# Editing a nanobody against a halobacterial monooxygenase

The target is antibiotic biosynthesis monooxygenase from Halobacteria.

Target sequence, possibly a single domain: MIVLHASFPIKPEKREQAIELTDDLVEGSNQEDGTIEYRATVDLQDENVIRFIERYEDAEALEAHTQTDHYQAFGEHLPDLLDGEPEVLRFDVESMEALDV

Starting nanobody binder, numbered sequentially along the chain: EVQLLESGGGLVQPGGSLRLSCAASGFTFSNAAMSWVRQAPGKGPEWVSGILAALGFIYYADSVKGRFTISRDNSKNTLYLQMNSLRAEDTAVYYCARGILRDVDSRNYYRGQGTLVTVSS

Predicted starting complex, target first:
């Protein structure tokens, strides 16, 4: 299982546009066969950072995700939206367990 | 210290080709988005192309789309610009820069001393 944590620093004047553009990306990503979870969030400590939390069955599923129309369409907007360098962290995980809280 | 060293510029006829290189040091090149920026004599800087590190996205200014190809070799800490079908208006000093932001007036981005490309018949 692969987990991605991505962060995208957004120009303050482009924040609303960037948030709206995530709708099709999130919807399309959650329909992909190999995608377990795909979520977009706004960072509460920095309202101009959009974060993605992503889970894929394997590396083949992640590669397939990068070839989709919704992934490519979002990527075309990035130079106009970004206020800094994005960060993408990949975690190769052997197990995951939901804890009682 | 961040260092960016551009090379591969020169004199070429219209329709010709050049390959620019940028040797990078002083930062983790494989994690950095990179760009090419050019400045023609007597003009302000113009963003040409950019490449993201992890996401595989590549971007071009409309004026160079289909003629220029950006690439990177993370094992050599080197950024490239293949320039084909060169025109007189491509004459400029070419800089490599860290970042993908099209705001070429940002003083927060490091860039090298540049390499001169002259396209002349």
């Amino acid at each position: 299982m692969i987990v991605l944590h991505a962060s995208f620093p957004i120009k303050p004047e482009k924040r609303e546009q960037a948030i709206e553009l995530t709708d099709d990306l999130v919807e399309g990503s959650n329909q992909e066969d190999g995608t377990i979870e795909y979520r977009a969030t706004v960072d509460l400590q920095d309202e101009n950072v959009i974060r993605f939390i992503e889970r894929y069955e394997d590396a083949e599923a992640l590669e397939a995700h990068t070839q989709t129309d919704h992934y490519q369409a979002f990527g075309e907007h990035l130079p106009d939206l970004l206020d800094g360098e994005p960060e993408v962290l990949r975690f190769d995980v052997e197990s995951m367990e939901a804890l009682d809280v | 210290e961040v260092q960016l060293l551009e090379s591969g510029g020169g004199l070429v006829q219209p329709g010709g080709s050049l390959r620019l290189s940028c040797a990078a040091s002083g930062f983790t090149f494989s994690n950095a988005a990179m760009s090419w920026v050019r400045q023609a004599p007597g003009k302000g800087p113009e963003w040409v192309s950019g490449i993201l590190a992890a996401l595989g996205f590549i971007y071009y200014a409309d004026s160079v789309k289909g003629r220029f190809t950006i690439s990177r070799d993370n094992s050599k800490n080197t950024l490239y610009l293949q320039m084909n079908s060169l025109r007189a208006e491509d004459t400029a000093v070419y800089y490599c820069a860290r970042g993908i932001l099209r705001d070429v007036d940002s003083r927060n981005y490091y860039r090298g001393q540049g390499t001169l490309v002259t396209v002349s018949s």

All structures and binding outcomes here are computed predictions, not measurements.

## Across the CDR loops

Round 1. The starting design is the first template, the best design so far. Its F57, in CDR2, rests against target Y71, G75 and L78. Is the F57->P variant predicted to be a stronger binder or a weaker one?

Result: A weaker one, and the template stays. The variant cannot be placed reliably on the target. Proline removes the aromatic ring and restricts the backbone, and either could be responsible.

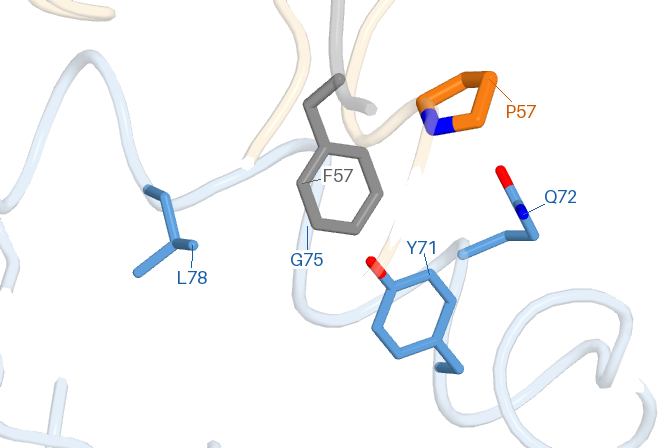
F57->P near target Y71, Q72, G75 and L78, with the old side chain gray, the new one orange and target residues blue. The close-ups each come from a single predicted structure, whose polar contacts are dashed; the text goes by what most predictions agree on, which may be fewer bonds.

Round 2. Binder F29, in CDR1, has no consistent contact with the target. What does F29->S do to predicted binding?

Result: It becomes stronger, and S29 enters the template. Serine makes no consistent contact either, while binder A54 leaves target V88 and binder Y59 leaves target E76. These contacts do not explain the gain.

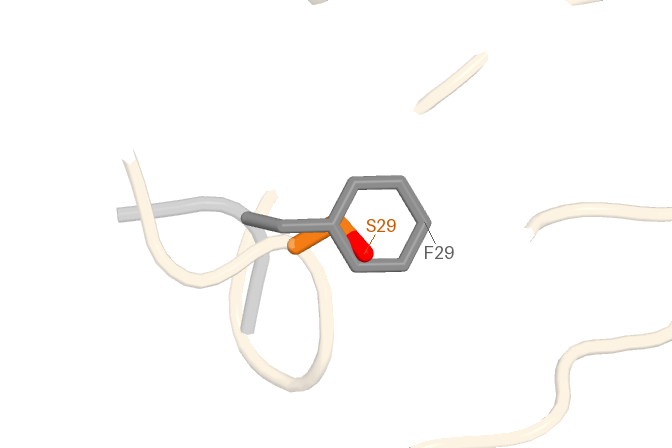
F29->S, with no target residue near enough to draw.

Round 3. Binder I100, in CDR3, only grazes target L82. Is I100->L worth synthesizing for tighter binding?

Result: Probably not; predicted binding is about the same, so I100 stays. Leucine meets target P79 and binder L55 reaches target P86, but binder L101 loses target L82 and D83. The gains and losses may cancel.

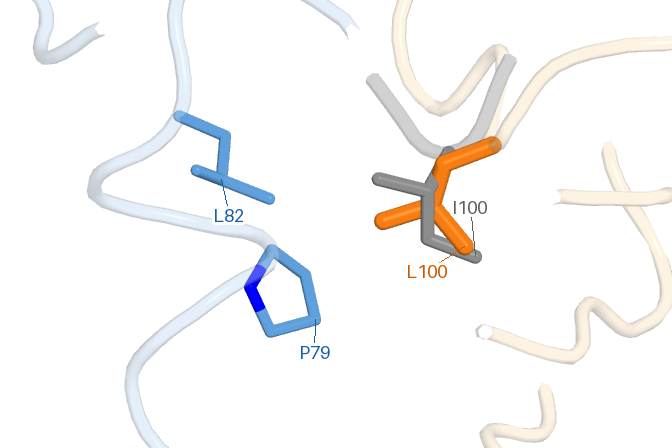
I100->L beside target P79 and L82.

## The target's helical surface and adjoining loop

Round 4. Binder Y59, in CDR2, hydrogen-bonds to the backbone of target G75 and lies against G75 and P79. Is Y59->N expected to make the binder less effective?

Result: Yes, and the edit is dropped. No dependable bound arrangement emerges. Asparagine can form hydrogen bonds, but is probably too short and polar to replace the ring.

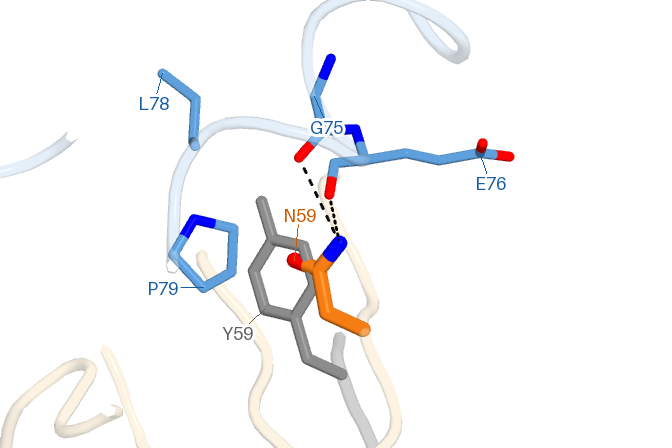
Y59->N with target G75, E76, L78 and P79.

Round 5. Y59->M replaces the same tyrosine, which spans target G75 and P79, with a flexible nonpolar chain. Is the predicted binding stronger or weaker than the template's?

Result: Weaker, so Y59 stays. Methionine keeps target P79, which binder W47 now also touches, but loses G75. Binder F57 also loses target Q72, and binder L101 loses target D83. Hydrophobicity alone seems a poor substitute for a ring carrying a hydrogen-bond donor.

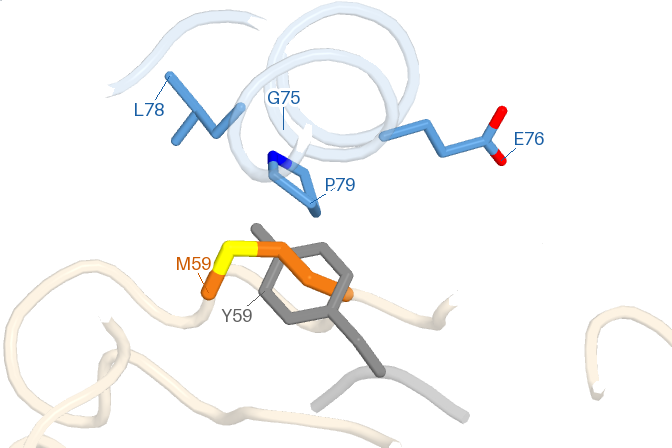
Y59->M with target G75, E76, L78 and P79.

Round 6. In this template, binder F57 covers target Y71, Q72, G75 and L78. What consequence does F57->V have for modelled binding?

Result: It becomes far weaker, and F57 remains. The variant's position on the target is uncertain. Short, branched valine probably cannot cover this helical surface, where glycine leaves room for a flat ring.

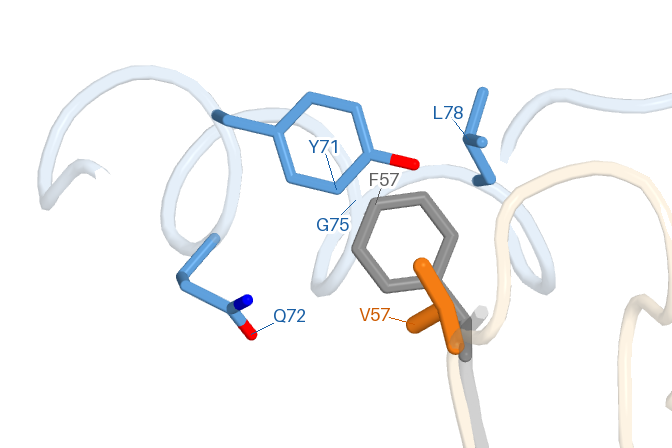
F57->V near target Y71, Q72, G75 and L78.

Round 7. Binder L101, in CDR3, sits against target loop residues L82 and D83. If tighter binding is the goal, is L101->H worth making?

Result: Probably not; computed binding hardly changes, and the template stands. Histidine keeps both neighbors. Binder R102 gains a backbone-to-backbone hydrogen bond with target P79, and binder R107 a salt bridge with target D83. The cost of shedding water from polar groups may offset these additions.

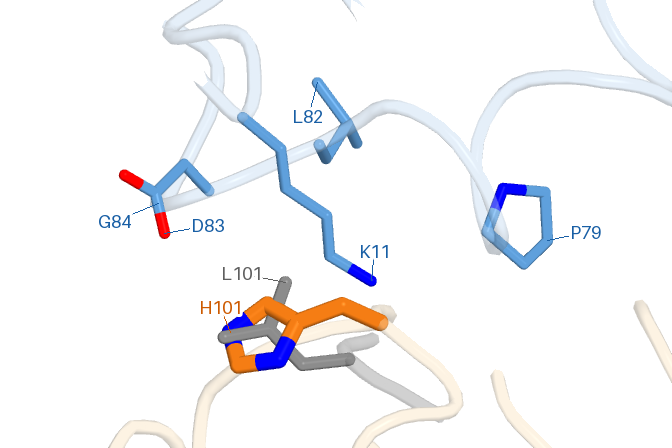
L101->H among target K11, P79, L82, D83 and G84.

## CDR2 between the target's strands and helix

Round 8. Binder L55 nestles against target strand residues F8 and V88 and makes a backbone hydrogen bond to target Y71. Does L55->H render the binder less effective in the prediction?

Result: Yes, far less effective, so L55 stays. The complex is too uncertain for its contacts to be trusted. A polar ring probably suits this hydrophobic patch poorly.

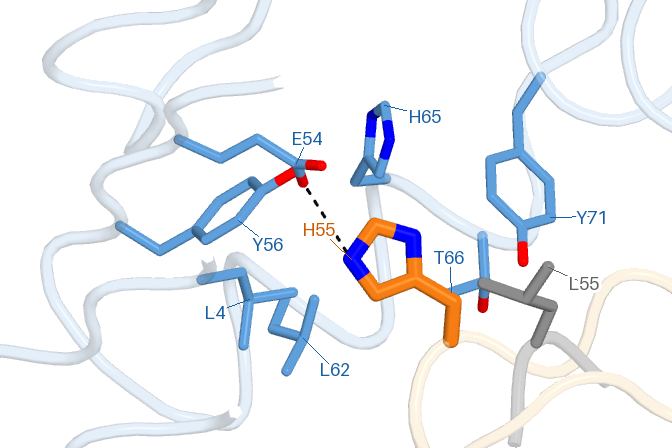
L55->H with target L4, E54, Y56, L62, H65, T66 and Y71.

Round 9. L55->K puts a long, positively charged side chain where leucine touches target F8 and V88. Should we expect a stronger binder or a weaker one?

Result: A far weaker one is predicted, and the edit is discarded. No convincing binding orientation is found. Burying a charge among nonpolar side chains is costly, which could account for the loss.

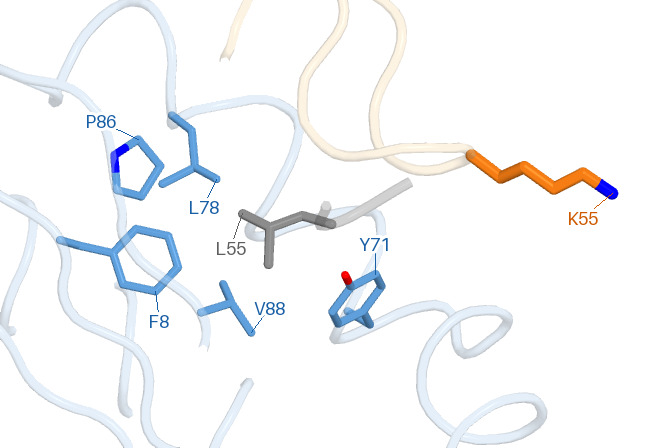
L55->K, overlaid on the earlier design's pose, with target F8, Y71, L78, P86 and V88.

Round 10. F57->Y adds a hydroxyl to the binder ring lying on target Y71, Q72, G75 and L78. How does predicted binding respond?

Result: It is essentially unchanged, so F57 is retained. Tyrosine keeps target Y71, G75 and L78, loses Q72, and hydrogen-bonds to the Y71 backbone. The shared six-membered ring probably does most of the work.

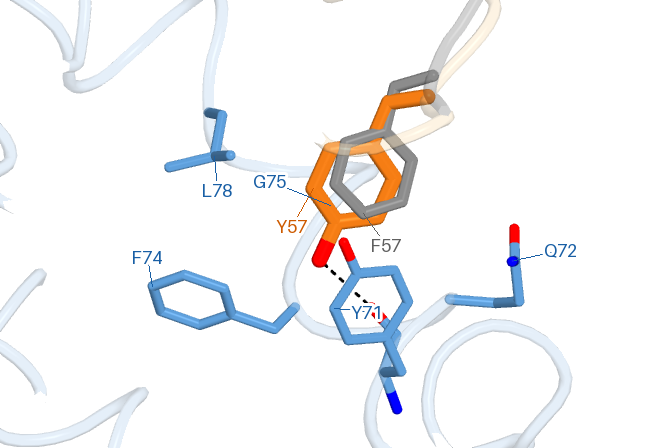
F57->Y beside target Y71, Q72, F74, G75 and L78.

Round 11. F57->I exchanges that ring, on the same helical patch, for a branched aliphatic chain. Does the variant merit synthesis as a tighter binder?

Result: No, it is predicted to bind worse and is set aside. Isoleucine reaches only target Y71, and binder L101 loses target D83. The patch appears to need breadth as well as hydrophobicity.

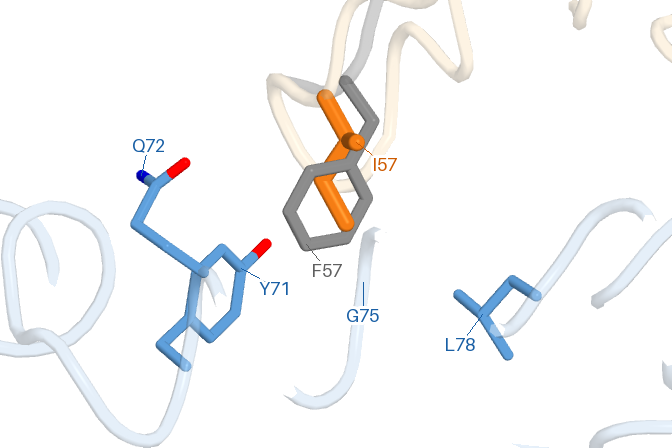
F57->I near target Y71, Q72, G75 and L78.

## CDR1 and CDR3 at the target's loop

Round 12. Binder A33, in CDR1, just brushes target E85. Is A33->N predicted to impair binding?

Result: No; the variant is about equally effective, and A33 stays. Asparagine hydrogen-bonds to target E85, and binder A54 regains target V88. The new bond may simply replace one with water.

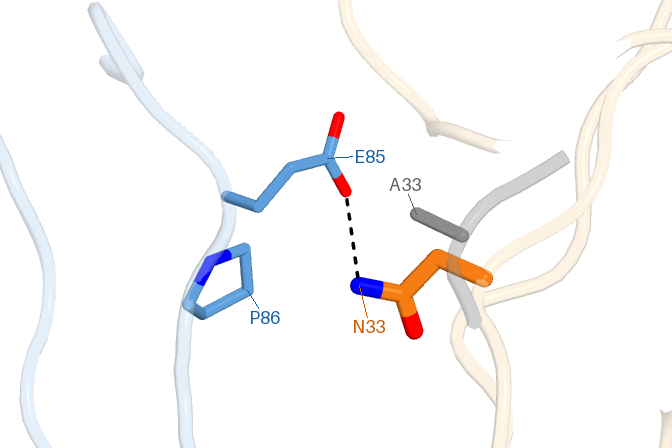
A33->N beside target E85 and P86.

Round 13. L101->F places an aromatic ring where the binder's leucine meets target L82 and D83. Which better describes the modelled variant, stronger or weaker than the template?

Result: Stronger, and F101 joins S29 in the template. Phenylalanine keeps both contacts and extends to target G84. Binder L55 gains target P86, and binder R107 forms a salt bridge with target D83. A broad nonpolar ring may cover this loop better than leucine or histidine does.

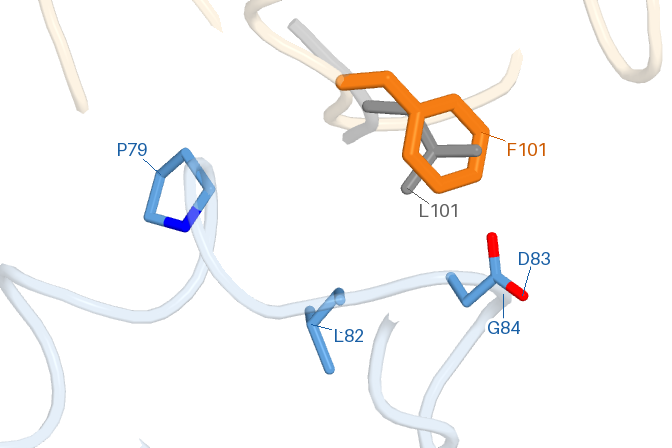
L101->F with target P79, L82, D83 and G84.

Round 14. Binder A33 now leans on target E85 and makes a backbone hydrogen bond to it. What effect does A33->F have on computed binding?

Result: Little or none, so the template is unchanged. The backbone bond survives, but the packing against target E85 goes, and binder F101 trades target D83 for P79. A bond made through the backbone may explain why different side chains are tolerated here.

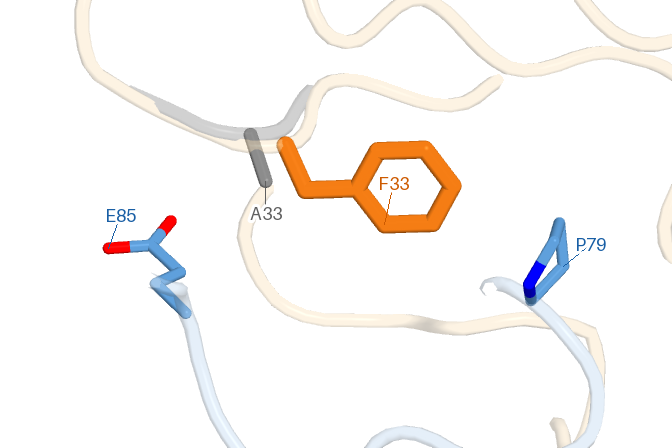
A33->F near target P79 and E85.

Round 15. Binder I100 makes only glancing contact with target P79 and L82. Is I100->W worth making for a tighter grip?

Result: Probably not; predicted binding is similar, and I100 remains. Tryptophan spreads over target P79, L82, G84 and E85, and binder A54 gains target V88. However, binder F101 loses target L82 and D83, and binder L52 loses target P86. The adjacent rings may compete for the same surface.

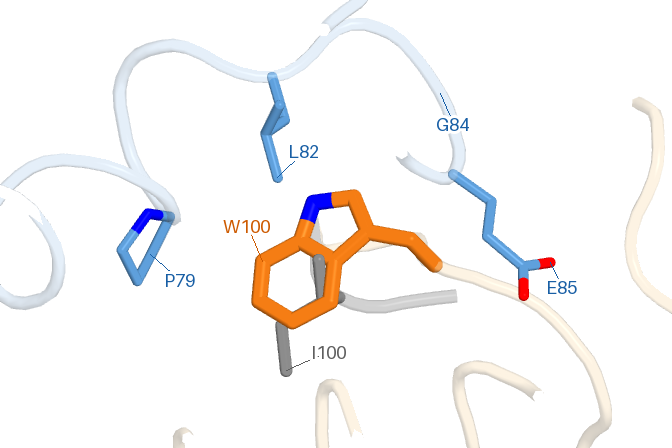
I100->W among target P79, L82, G84 and E85.

## The CDR2 and CDR1 surfaces

Round 16. F57->W enlarges the binder ring that contacts target Y71, Q72, G75 and L78. Does the edit make the modelled binder less effective?

Result: Yes, so F57 is kept. Tryptophan touches target F8, Y71, F74, G75 and L78, while binder L55 loses target P86. Despite its wider reach, the bulky ring may crowd L55, which also uses target F8.

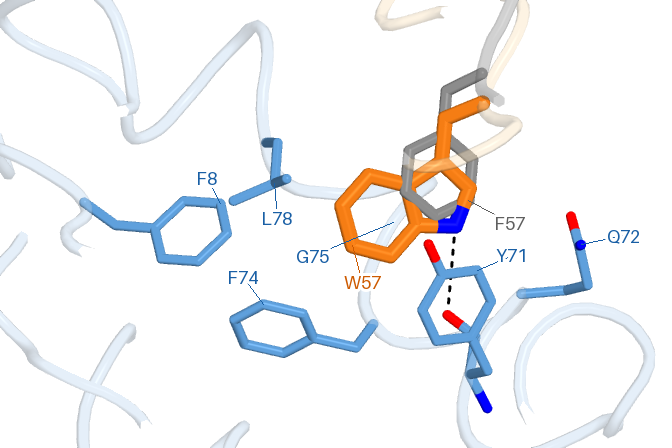
F57->W with target F8, Y71, Q72, F74, G75 and L78.

Round 17. Binder L55 contacts target F8, P86 and V88, with a backbone hydrogen bond to target Y71. Is the L55->I variant predicted to bind more strongly or more weakly?

Result: More weakly, and leucine stays. Isoleucine retains the hydrogen bond and target F8 but loses P86 and V88. The two residues are isomers, so branching closer to the backbone probably spoils the fit.

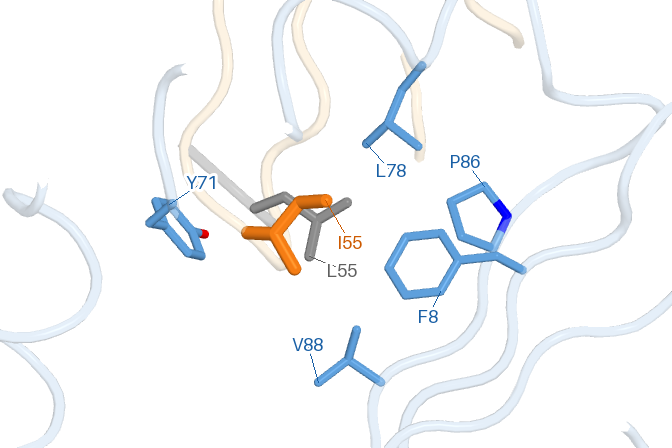
L55->I beside target F8, Y71, L78, P86 and V88.

Round 18. Binder A32, in CDR1, lightly touches target E85. What does A32->P mean for predicted binding?

Result: It becomes stronger, and P32 enters the template. Proline still only grazes target E85. Binder R102 gains a backbone-to-backbone hydrogen bond with target P79, and binder N108 bonds to the backbone of target D83, while binder L55 loses target P86. Proline may act indirectly, stiffening CDR1 and helping CDR3 settle.

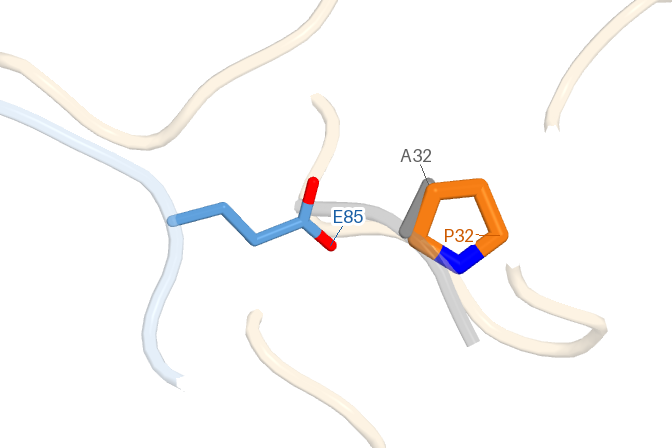
A32->P near target E85.

## What the target wants from a binder

The best design overall carries F29->S, L101->F and A32->P. It is predicted to bind far better than the starting design, with moderate confidence in the modelled interface.

Final sequence: EVQLLESGGGLVQPGGSLRLSCAASGFTSSNPAMSWVRQAPGKGPEWVSGILAALGFIYYADSVKGRFTISRDNSKNTLYLQMNSLRAEDTAVYYCARGIFRDVDSRNYYRGQGTLVTVSS

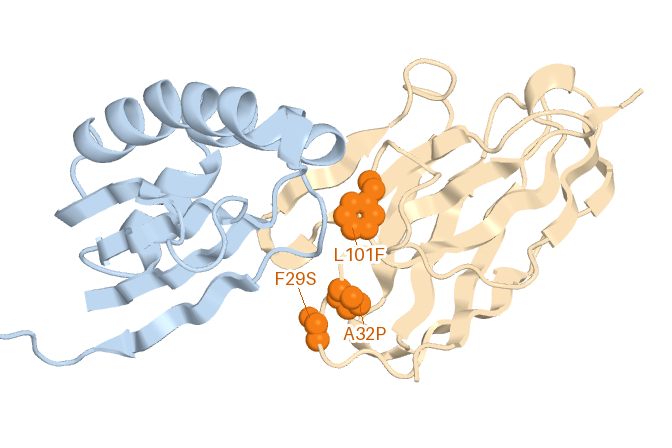
The final complex, with the target pale blue, the binder pale orange and side chains that differ from the start as orange spheres.

In CDR2, the predictions favor closely fitted shapes. Binder position 55 prefers leucine against target F8 and V88. Position 57 prefers phenylalanine or tyrosine across target Y71, G75 and L78. Position 59 prefers tyrosine, which reaches target P79 and bonds to the G75 backbone.

In CDR3, they favor phenylalanine at binder position 101, over target L82, D83 and G84. The final model also has salt bridges from binder R98 to target E85 and from binder R102 to target D80, though no edit tests either arginine. In CDR1, serine at 29 and proline at 32 are favored despite little or no direct contact.

The predictions argue against histidine, lysine or isoleucine at binder position 55, against proline, valine, isoleucine or tryptophan at 57, and against asparagine or methionine at 59. Positions 33 and 100 tolerate the edits tried without benefiting, so an extra contact alone is no reason to expect tighter binding.